Antibody Fv substitutions against a YCII-related domain-containing protein

The target is a YCII-related domain-containing protein from Gammaproteobacteria.

Target sequence: MKQYAVVAYDYTDAEAIDRRIAHREAHLEGLRQLARQGHFLSGGAILNEEGKMIGSNAHFLFADRQALDAWLATEPYMTGRVWEDVNIREVRLFDPHG

Starting Fv, numbered sequentially along each chain: VH: QVQLVQSGAEVKKPGASVKVSCKASGYTFTDAFIHWVRQAPGQGLEWMGRILALNGNTKYAPRLQDRVTMTRDTSTSTVYMELSSLRSEDTAVYYCARILIKELSIDYWGQGTTVTVSS VL: DVVMTQSPLSLPVTLGQPASISCKSSQSLLGSGGTNVLNWFQQRPGQSPRRLIYEGSNRASGVPDRFSGSGSGTDFTLKISRVEAEDVGVYYCMQLMSFPLTFGQGTRLEIK

Predicted complex (target, then binder):
């Protein structure tokens, strides 16, 4: 199993925040399901200086990049065009508890 | 097929209100924003505001926000735009227009509703 | 407000010749992921507007190949490679980057 960081920034058009809000419940439910399966490790919104959501950052555990990409293809923020700029890197996360 | 069918022409006196309807068909009504754009005789296009059919959230042009109200009825797939305290400068053709939630462009326009404000 | 400036405002063109319309934005319309939030519409006499180009350069379904959009950021161009009689009308650019949403002034295309 490999660890991945996904750093995504939203579209910046006038409708972008309402599009994120419209897809948010489906997005969160998908992440809860991944967490129960051990695939979602941590994450949250990226904020601008005014405290407004402009993107997401998250850490995942998948067998390989192909498995992550397959999940992303069904992700509500991908299919709903909430995320515009998606950056993925394999990472090694530090566990401060053990 | 996608259609946006608007209510008929209106003639109003200054100070009155007008309410224009836009009935959507051919797609899932809650998947889109409905925008309102008006065009005074011989003039360009002016954005008035929009409503998200899913939850009723609105954004209005600052010039109009004290006079414009947009609502929707999901049971009839219809959006309404009401403009109050009408002036002669409000004489225009009023269009509704669709932007799908996941898209970044208007893809369909209504046929337009002529509103004439005269004393 | 984002100001959209079209030029020319009046465009007489000989049938069969090319036409080019400029649209300039007072702010960049380019998103961080490379999407330009700029659209072009055509309004034929007595008709509702219709979509021609979306996201700066993508031709809408049913729009003839002679129409093309180009540009990025603040400078955009609509081109018609060979003007036909049915192309008479007014052409508008529109930004969807920030509220209030704004249009260019329009370019009236006429056959001379």
């Amino acid at each position: 199993m490999k660890q991945y960081a996904v750093v995504a920034y939203d579209y910046t058009d006038a409708e972008a925040i309402d599009r994120r809000i419209a897809h948010r419940e489906a997005h969160l439910e998908g992440l809860r399901q991944l967490a129960r399966q051990g695939h979602f490790l941590s994450g949250g919104a990226i904020l601008n200086e005014e405290g407004k959501m402009i993107g997401s950052n998250a850490h995942f555990l998948f067998a390989d990049r192909q498995a992550l990409d397959a999940w992303l293809a069904t992700e509500p923020y991908m299919t709903g065009r909430v995320w515009e700029d998606v950056n993925i890197r394999e990472v090694r996360l530090f566990d401060p508890h053990g | 097929q996608v259609q946006l069918v608007q209510s008929g022409a209106e003639v109003k006196k200054p100070g009155a209100s007008v309410k224009v309807s836009c009935k959507a068909s051919g797609y899932t009504f809650t998947d889109a924003f409905i925008h309102w754009v008006r065009q005074a005789p011989g003039q360009g296009l002016e954005w008035m505001g929009r409503i998200l059919a899913l939850n009723g959230n609105t954004k209005y042009a600052p010039r109009l926000q004290d006079r414009v109200t947009m609502t929707r009825d999901t049971s009839t797939s219809t959006v309404y735009m009401e403009l109050s305290s009408l002036r002669s400068e409000d004489t225009a053709v009023y269009y509704c227009a669709r932007i799908l939630i996941k898209e970044l462009s208007i893809d369909y326009w209504g046929q337009g509703t002529t509103v004439t404000v005269s004393s | 407000d984002v100001v959209m400036t079209q030029s020319p405002l009046s465009l007489p063109v000989t049938l069969g010749q090319p036409a080019s319309i400029s649209c300039k934005s007072s702010q960049s319309l380019l998103g961080s992921g490379g999407t330009n939030v700029l659209n072009w519409f055509q309004q034929r006499p007595g008709q509702s507007p219709r979509r021609l180009i979306y996201e700066g350069s993508n031709r809408a379904s049913g729009v003839p190949d002679r129409f093309s959009g180009s540009g990025s950021g603040t400078d955009f161009t609509l081109k018609i490679s060979r003007v036909e009689a049915e192309d008479v009308g007014v052409y508008y650019c529109m930004q969807l980057m920030s509220f209030p949403l704004t249009f260019g002034q329009g370019t009236r295309l006429e056959i001379k």

All structures and binding effects here come from computed models of the complex, not from measurements.

The first variant, H:Lys102Ser/L:Gly31Leu, gives a predicted gain over the starting design and becomes the baseline. (H: and L: mark the antibody's heavy and light chains; unprefixed residues are the target's.) In CDR-L1, the glycine only grazes Thr12 and Glu84, whereas leucine lies against Tyr11, Thr12 and Asp13, and neighboring L:Ser32 picks up a hydrogen bond to Glu84. In CDR-H3, serine rests on Gly80 as lysine does. The added leucine surface is the likelier cause, though the substitutions are not tested separately.

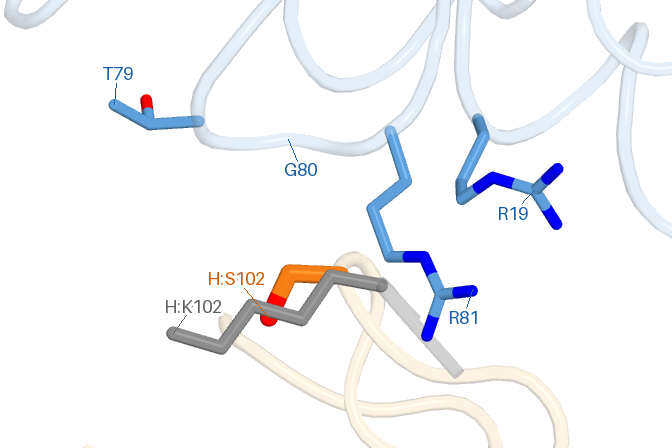
H:Lys102Ser near Arg19, Gly80 and Arg81, with the old side chain gray, the new one orange and target residues blue. Dashes in these pictures mark polar contacts in a single prediction; the text follows the consensus of the predictions, so the two can differ.

H:Ile101His/H:Ser102Arg leaves predicted binding about the same, so the baseline stands. Histidine keeps the isoleucine's contacts with Ala22 and His23 and adds a hydrogen bond to His23, while arginine simply sits against Gly80. A new hydrogen bond need not pay off, since polar groups must give up water to form it.

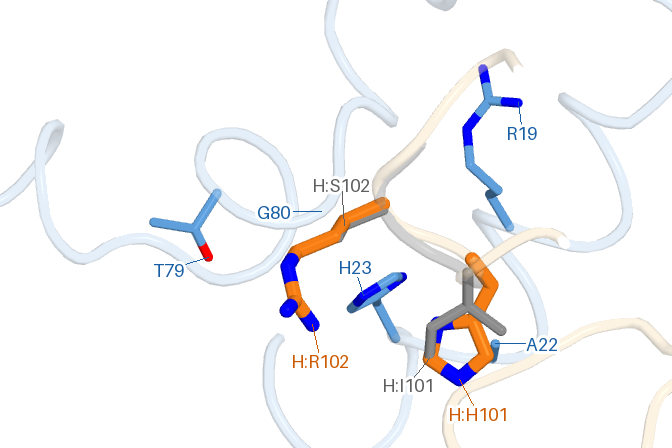
H:Ile101His/H:Ser102Arg with target residues Ala22, His23 and Gly80.

H:Ser102Asp/L:Gly33Lys is predicted to boost binding, and both substitutions carry forward. The aspartate stays on Gly80 and gains a hydrogen bond to His23. In CDR-L1, lysine preserves the glycine's backbone hydrogen bond to Glu84, lays its side chain along Glu84 and Asp85, and forms a salt bridge with Asp85. A positive charge suits this acidic strand, but either substitution could account for the gain.

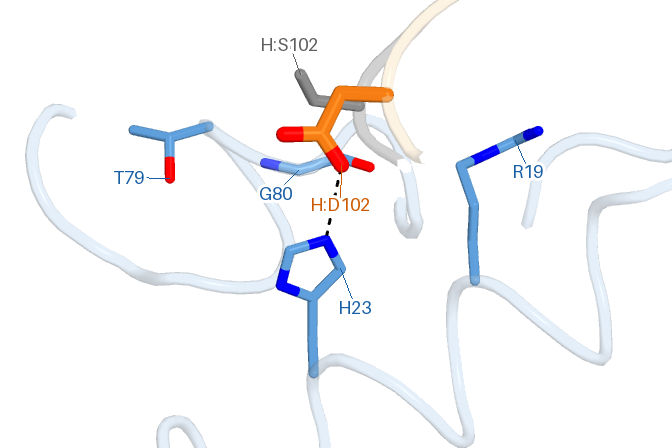
H:Ser102Asp beside Arg19, His23 and Gly80 of the target.

With H:Arg50Tyr/L:Leu31Lys, predicted binding is much weaker than the baseline's. The variant cannot be placed reliably on the target, so only the old contacts offer clues. H:Arg50, in CDR-H2, forms salt bridges with Glu15 and Asp18, which a neutral tyrosine cannot do. Lysine also puts a charge where leucine covers Tyr11. Either could be costly, and neither is kept.

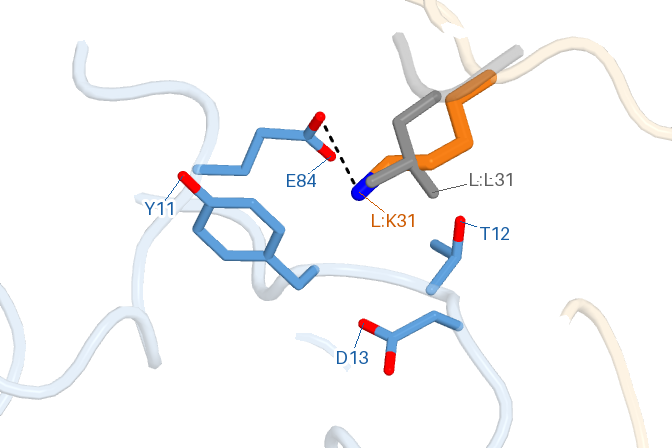
L:Leu31Lys with target residues Tyr11, Thr12, Asp13 and Glu84.

H:Glu103Leu/L:Leu31Ile brings a large predicted loss and is dropped. The CDR-H3 glutamate forms a salt bridge with Arg81, which its replacement hardly reaches. On the light chain, isoleucine holds on to Tyr11 and Asp13 but loses Thr12. The missing charge pair is a plausible cause, although branching closer to the backbone may also make isoleucine a poorer fit.

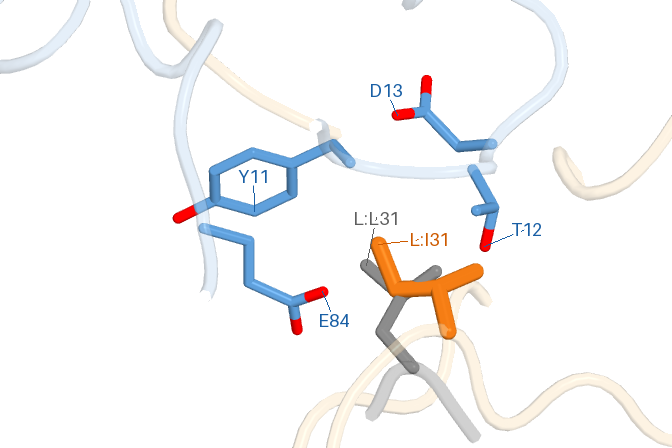
L:Leu31Ile next to the target's Tyr11, Thr12 and Asp13.

Predicted binding is stronger with H:Ile99Gln/L:Met97Lys, which becomes the new baseline. In CDR-L3, lysine retains the backbone-to-backbone hydrogen bond with Ala14 and adds contact with Thr12. In CDR-H3, glutamine only brushes Glu15, like the isoleucine before it. Nearby, H:Arg50 settles against Glu15 and H:Leu104 against Tyr11, while H:His35 loses its hydrogen bond to Glu15 and L:Leu31 leaves Asp13. These mixed shifts do not point to a single cause.

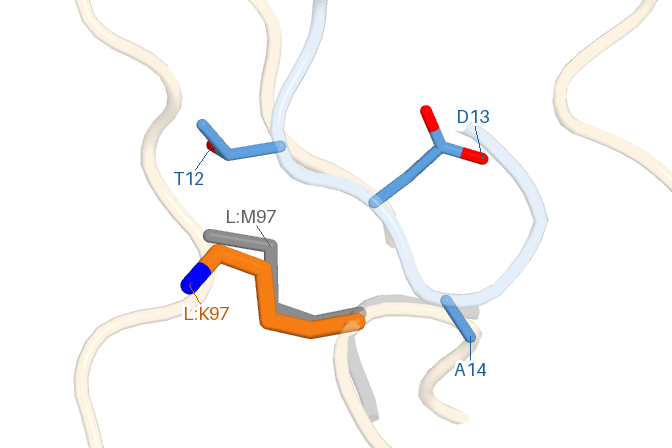
L:Met97Lys alongside target residues Thr12, Asp13 and Ala14.

H:Leu104Trp/L:Lys33Tyr is predicted to diminish binding sharply, and the baseline holds. Tryptophan keeps the leucine's contacts with Tyr11, Asp13 and Arg81, reaches Arg19 and hydrogen bonds to Asp13. Tyrosine, however, trades the Asp85 salt bridge for a hydrogen bond. Elsewhere, H:Asn57 loses its hydrogen bond to Asp18 and H:Ile101 comes off Ala22. The lost charge, or a shift to accommodate the bulky indole, may outweigh the new contacts.

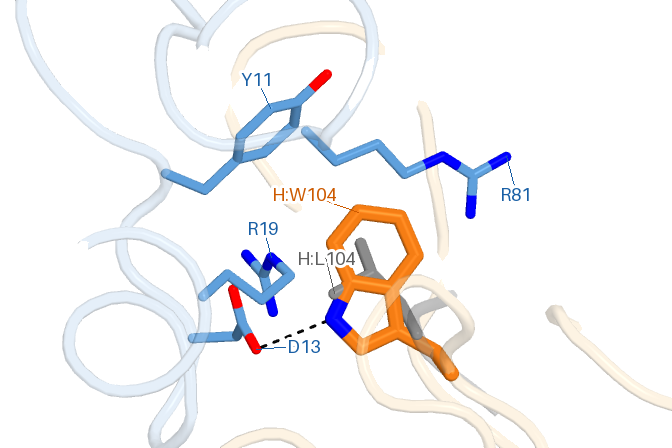
H:Leu104Trp among Tyr11, Asp13, Arg19 and Arg81 of the target.

L:Ser32Thr/L:Ser98Lys makes no appreciable difference to predicted binding and is not adopted. Threonine keeps the backbone hydrogen bond to Glu84 but exchanges the serine's other hydrogen bond for contact with Asp85. In CDR-L3, both serine and lysine merely skim Ala14, so the added charge has no evident partner.

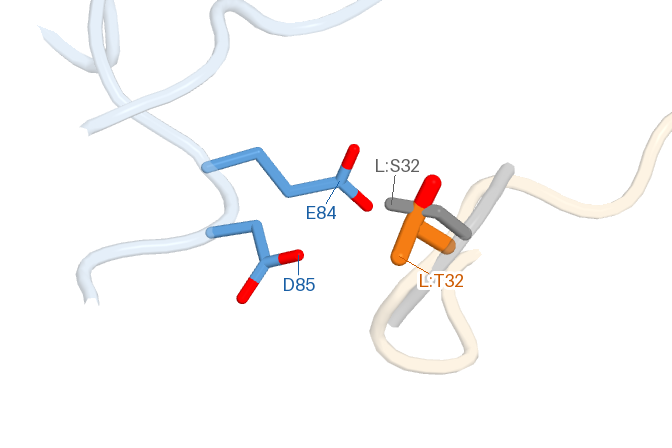
L:Ser32Thr beside the target's Glu84 and Asp85.

For H:Asp102Asn/L:Ser32His, predicted binding is essentially level with the baseline, which stays in place. Asparagine reproduces the aspartate's hydrogen bond to His23 and its contact with Gly80, suggesting that shape and hydrogen bonding matter more here than charge. Histidine keeps the backbone bond to Glu84 and directs its side chain to Asp85, apparently an even exchange.

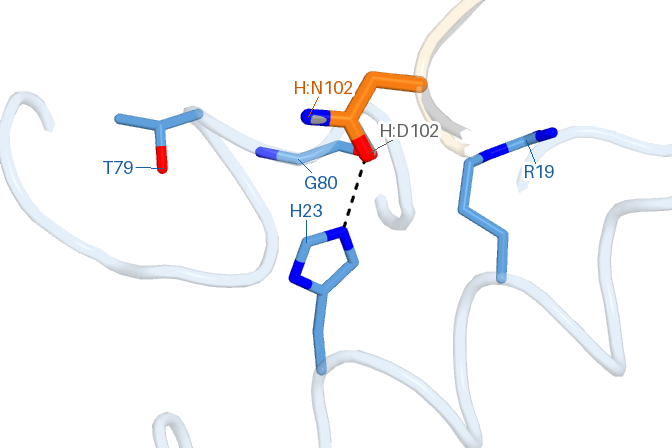
H:Asp102Asn with target residues Arg19, His23 and Gly80.

H:Phe33Trp/H:Arg50Lys produces a large predicted loss and is set aside. In CDR-H1, phenylalanine covers Glu15 and Asp18, whereas tryptophan covers only Asp18. Lysine still forms both of the arginine's salt bridges, so preserving those pairs is not enough. H:Leu54 and H:Ile101 both leave Ala22, and the bond from H:Asn57 to Asp18 disappears, which suggests that the heavy chain sits less well along the target helix.

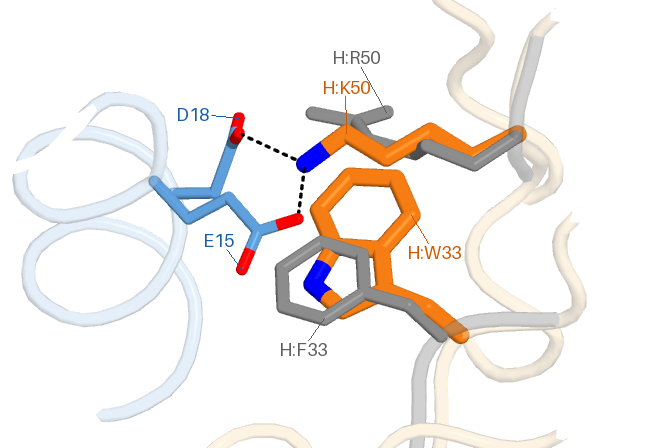
H:Phe33Trp/H:Arg50Lys near Glu15 and Asp18 of the target.

With H:Leu104Val/L:Lys33Arg, predicted binding is far weaker, so neither is retained. Arginine makes the same kinds of contact as lysine, including the Asp85 salt bridge. The shorter valine keeps Asp13 but no longer reaches Tyr11 or Arg81, and L:Val37 loses contact with Asp13. That makes valine the stronger suspect, probably because it leaves space that leucine fills.

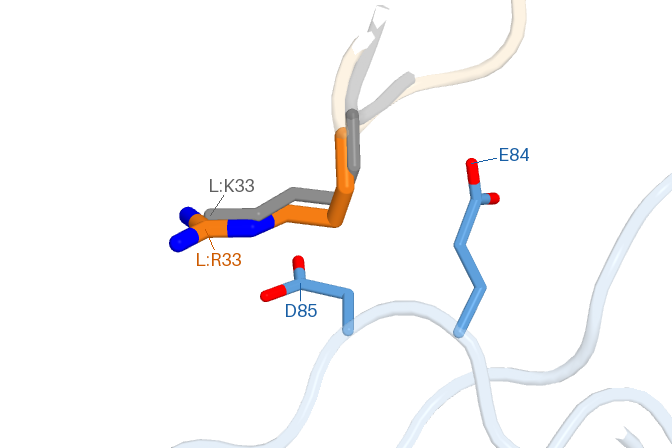
L:Lys33Arg with target residues Glu84 and Asp85.

L:Ser32Thr/L:Leu101Arg is predicted to diminish binding and is left out. The CDR-L3 leucine scarcely meets Ala14, while arginine reaches Glu15 and forms a salt bridge. Meanwhile H:Arg50 fits less closely against Glu15, and the heavy chain loses contacts with Asp18 and Ala22. Threonine keeps only the backbone bond to Glu84. Since it was tolerated in another pairing, the arginine is the likelier problem, perhaps crowding a glutamate that already has a partner.

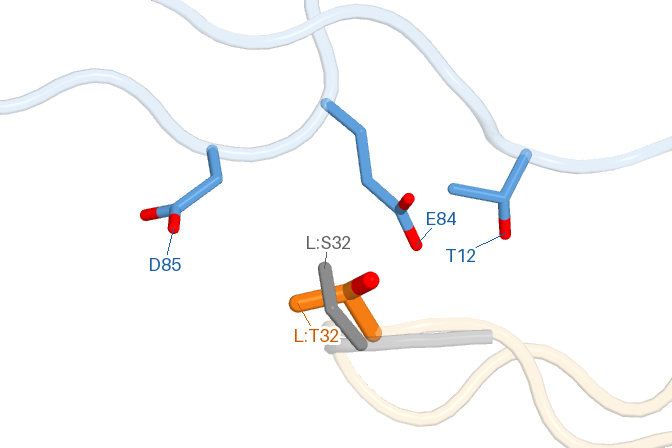
L:Ser32Thr near the target's Thr12, Glu84 and Asp85.

H:Phe33Tyr/L:Lys97Tyr gives a predicted loss, leaving the baseline unchanged. The heavy-chain tyrosine touches and hydrogen bonds to Glu15 but gives up the phenylalanine's contact with Asp18. The light-chain tyrosine maintains the backbone bond with Ala14 but loses Thr12. The new hydrogen bond seems not to make up for the reduced packing.

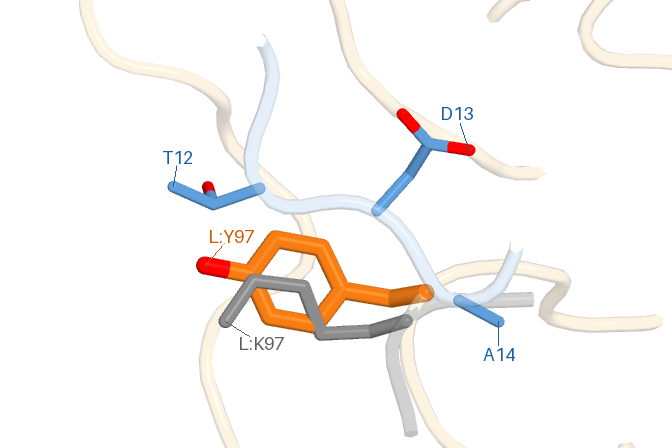
L:Lys97Tyr beside Thr12, Asp13 and Ala14 of the target.

H:Leu52Tyr/H:Asp102Thr makes predicted binding much weaker and is discarded. In CDR-H2, leucine only grazes Asp18, but tyrosine extends to Ala22, while H:Leu54 and H:Ile101 both lose that residue. The ring may be displacing its neighbors. Threonine stays against Gly80 without the hydrogen bond to His23, which is another possible cost.

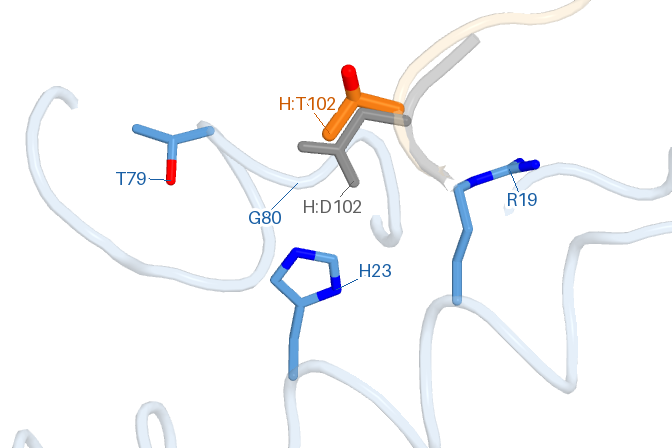
H:Asp102Thr with the target's His23, Thr79 and Gly80.

Predicted binding is weaker for H:Phe33Asn/H:Asp102His, so the baseline remains. Asparagine hydrogen bonds to Glu15 but lacks the ring that spans Glu15 and Asp18. Histidine touches Gly80 and makes no bond to His23. Around them, H:Ile101 moves from Arg19 and Ala22 to His23, and L:Lys97 leaves Thr12. Both substitutions give something up, so the loss cannot be assigned to one.

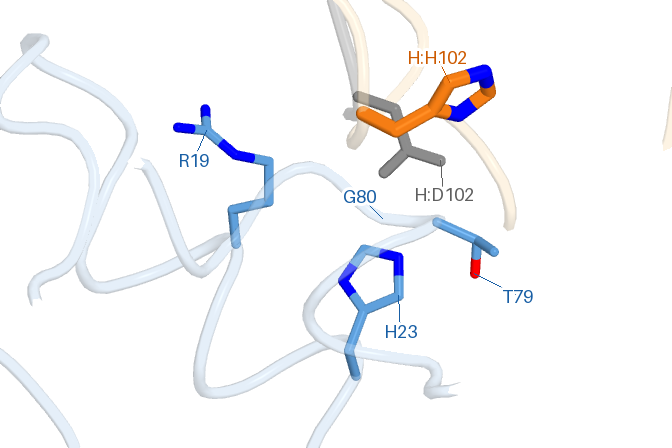
H:Asp102His near target residues Arg19, His23 and Gly80.

L:Lys33Tyr/L:Lys97Asn leads to a large predicted loss and is not kept. Tyrosine lies against Tyr9, Glu84 and Asp85, but has neither the salt bridge nor the backbone bond to Glu84. L:Ser32 also loses its bonds to Glu84, although L:Thr35 gains one. Asparagine keeps the Ala14 backbone bond and loses Thr12. Removing both positive charges is plausibly a poor match for such an acidic surface.

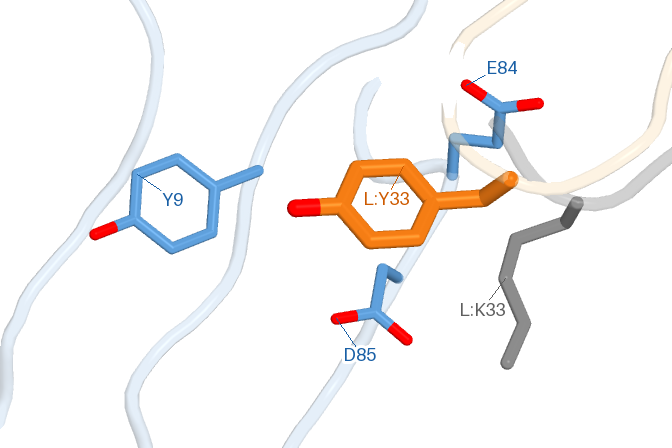
L:Lys33Tyr with Tyr9, Glu84 and Asp85 of the target.

H:Phe33Pro/L:Ser32Ala is predicted to diminish binding greatly, and the baseline is retained. Proline hardly reaches Glu15, loses Asp18 and may also constrain the loop's backbone. H:Asn57 and H:Ile101 let go of Asp18 and Ala22, respectively. Alanine keeps only the backbone bond to Glu84. Other variants lose the serine's side-chain bond without a net penalty, so proline is the more probable cause.

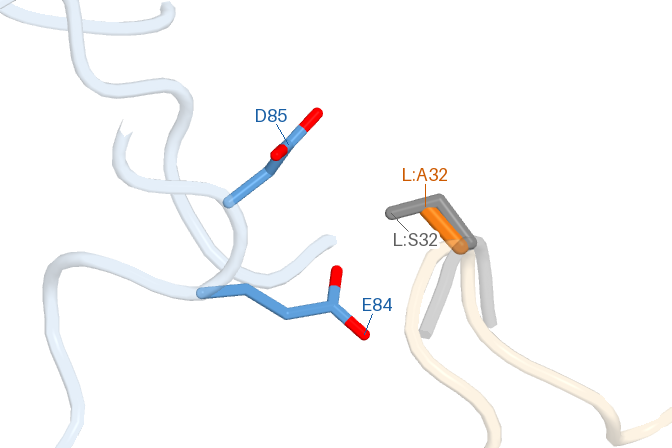
L:Ser32Ala next to target residues Glu84 and Asp85.

The best design overall carries H:Ile99Gln/H:Lys102Asp/L:Gly31Leu/L:Gly33Lys/L:Met97Lys. Its predicted binding is much stronger than the starting design's, and its interface is modelled with confidence.

Final Fv: VH: QVQLVQSGAEVKKPGASVKVSCKASGYTFTDAFIHWVRQAPGQGLEWMGRILALNGNTKYAPRLQDRVTMTRDTSTSTVYMELSSLRSEDTAVYYCARQLIDELSIDYWGQGTTVTVSS VL: DVVMTQSPLSLPVTLGQPASISCKSSQSLLLSKGTNVLNWFQQRPGQSPRRLIYEGSNRASGVPDRFSGSGSGTDFTLKISRVEAEDVGVYYCMQLKSFPLTFGQGTRLEIK

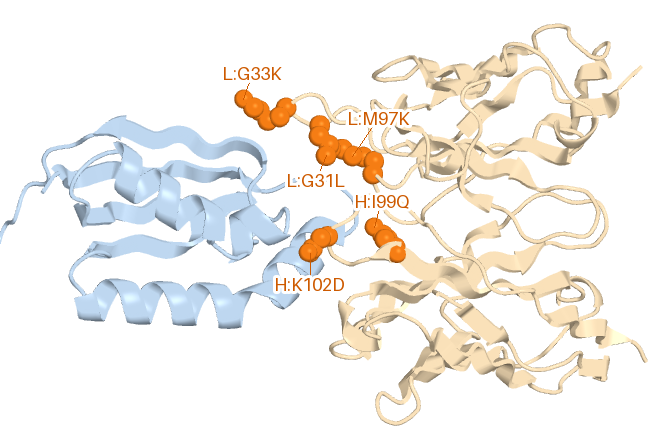
The whole final complex, with the target pale blue, the binder pale orange and side chains that differ from the start as orange spheres.

The predictions favor a binder that meets the target's acidic patches with positive charges: H:Arg50 at Glu15 and Asp18, and L:Lys33 at Glu84 and Asp85. They favor acidic residues near Arg81, where L:Glu55 forms a salt bridge and H:Glu103 does so in earlier baselines. The preferred packing comes from H:Phe33 across Glu15 and Asp18, H:Leu104 among Tyr11, Asp13 and Arg81, L:Leu31 on Tyr11 and Thr12, and H:Leu54 and H:Ile101 on Ala22. Aspartate or asparagine suits H:102, where either bonds to His23, and lysine suits L:97, beside Thr12. Backbone hydrogen bonds from CDR-L1 to Glu84 and from CDR-L3 to Ala14 persist in every baseline, while the side chain at L:32 appears more forgiving.

Because the substitutions come in pairs, these single-position preferences are inferences. With that limit, the predictions argue against removing the charge pairs, resizing H:Leu104, replacing H:Phe33 even with another aromatic, or adding a large side chain where Glu15 or Ala22 already has a partner.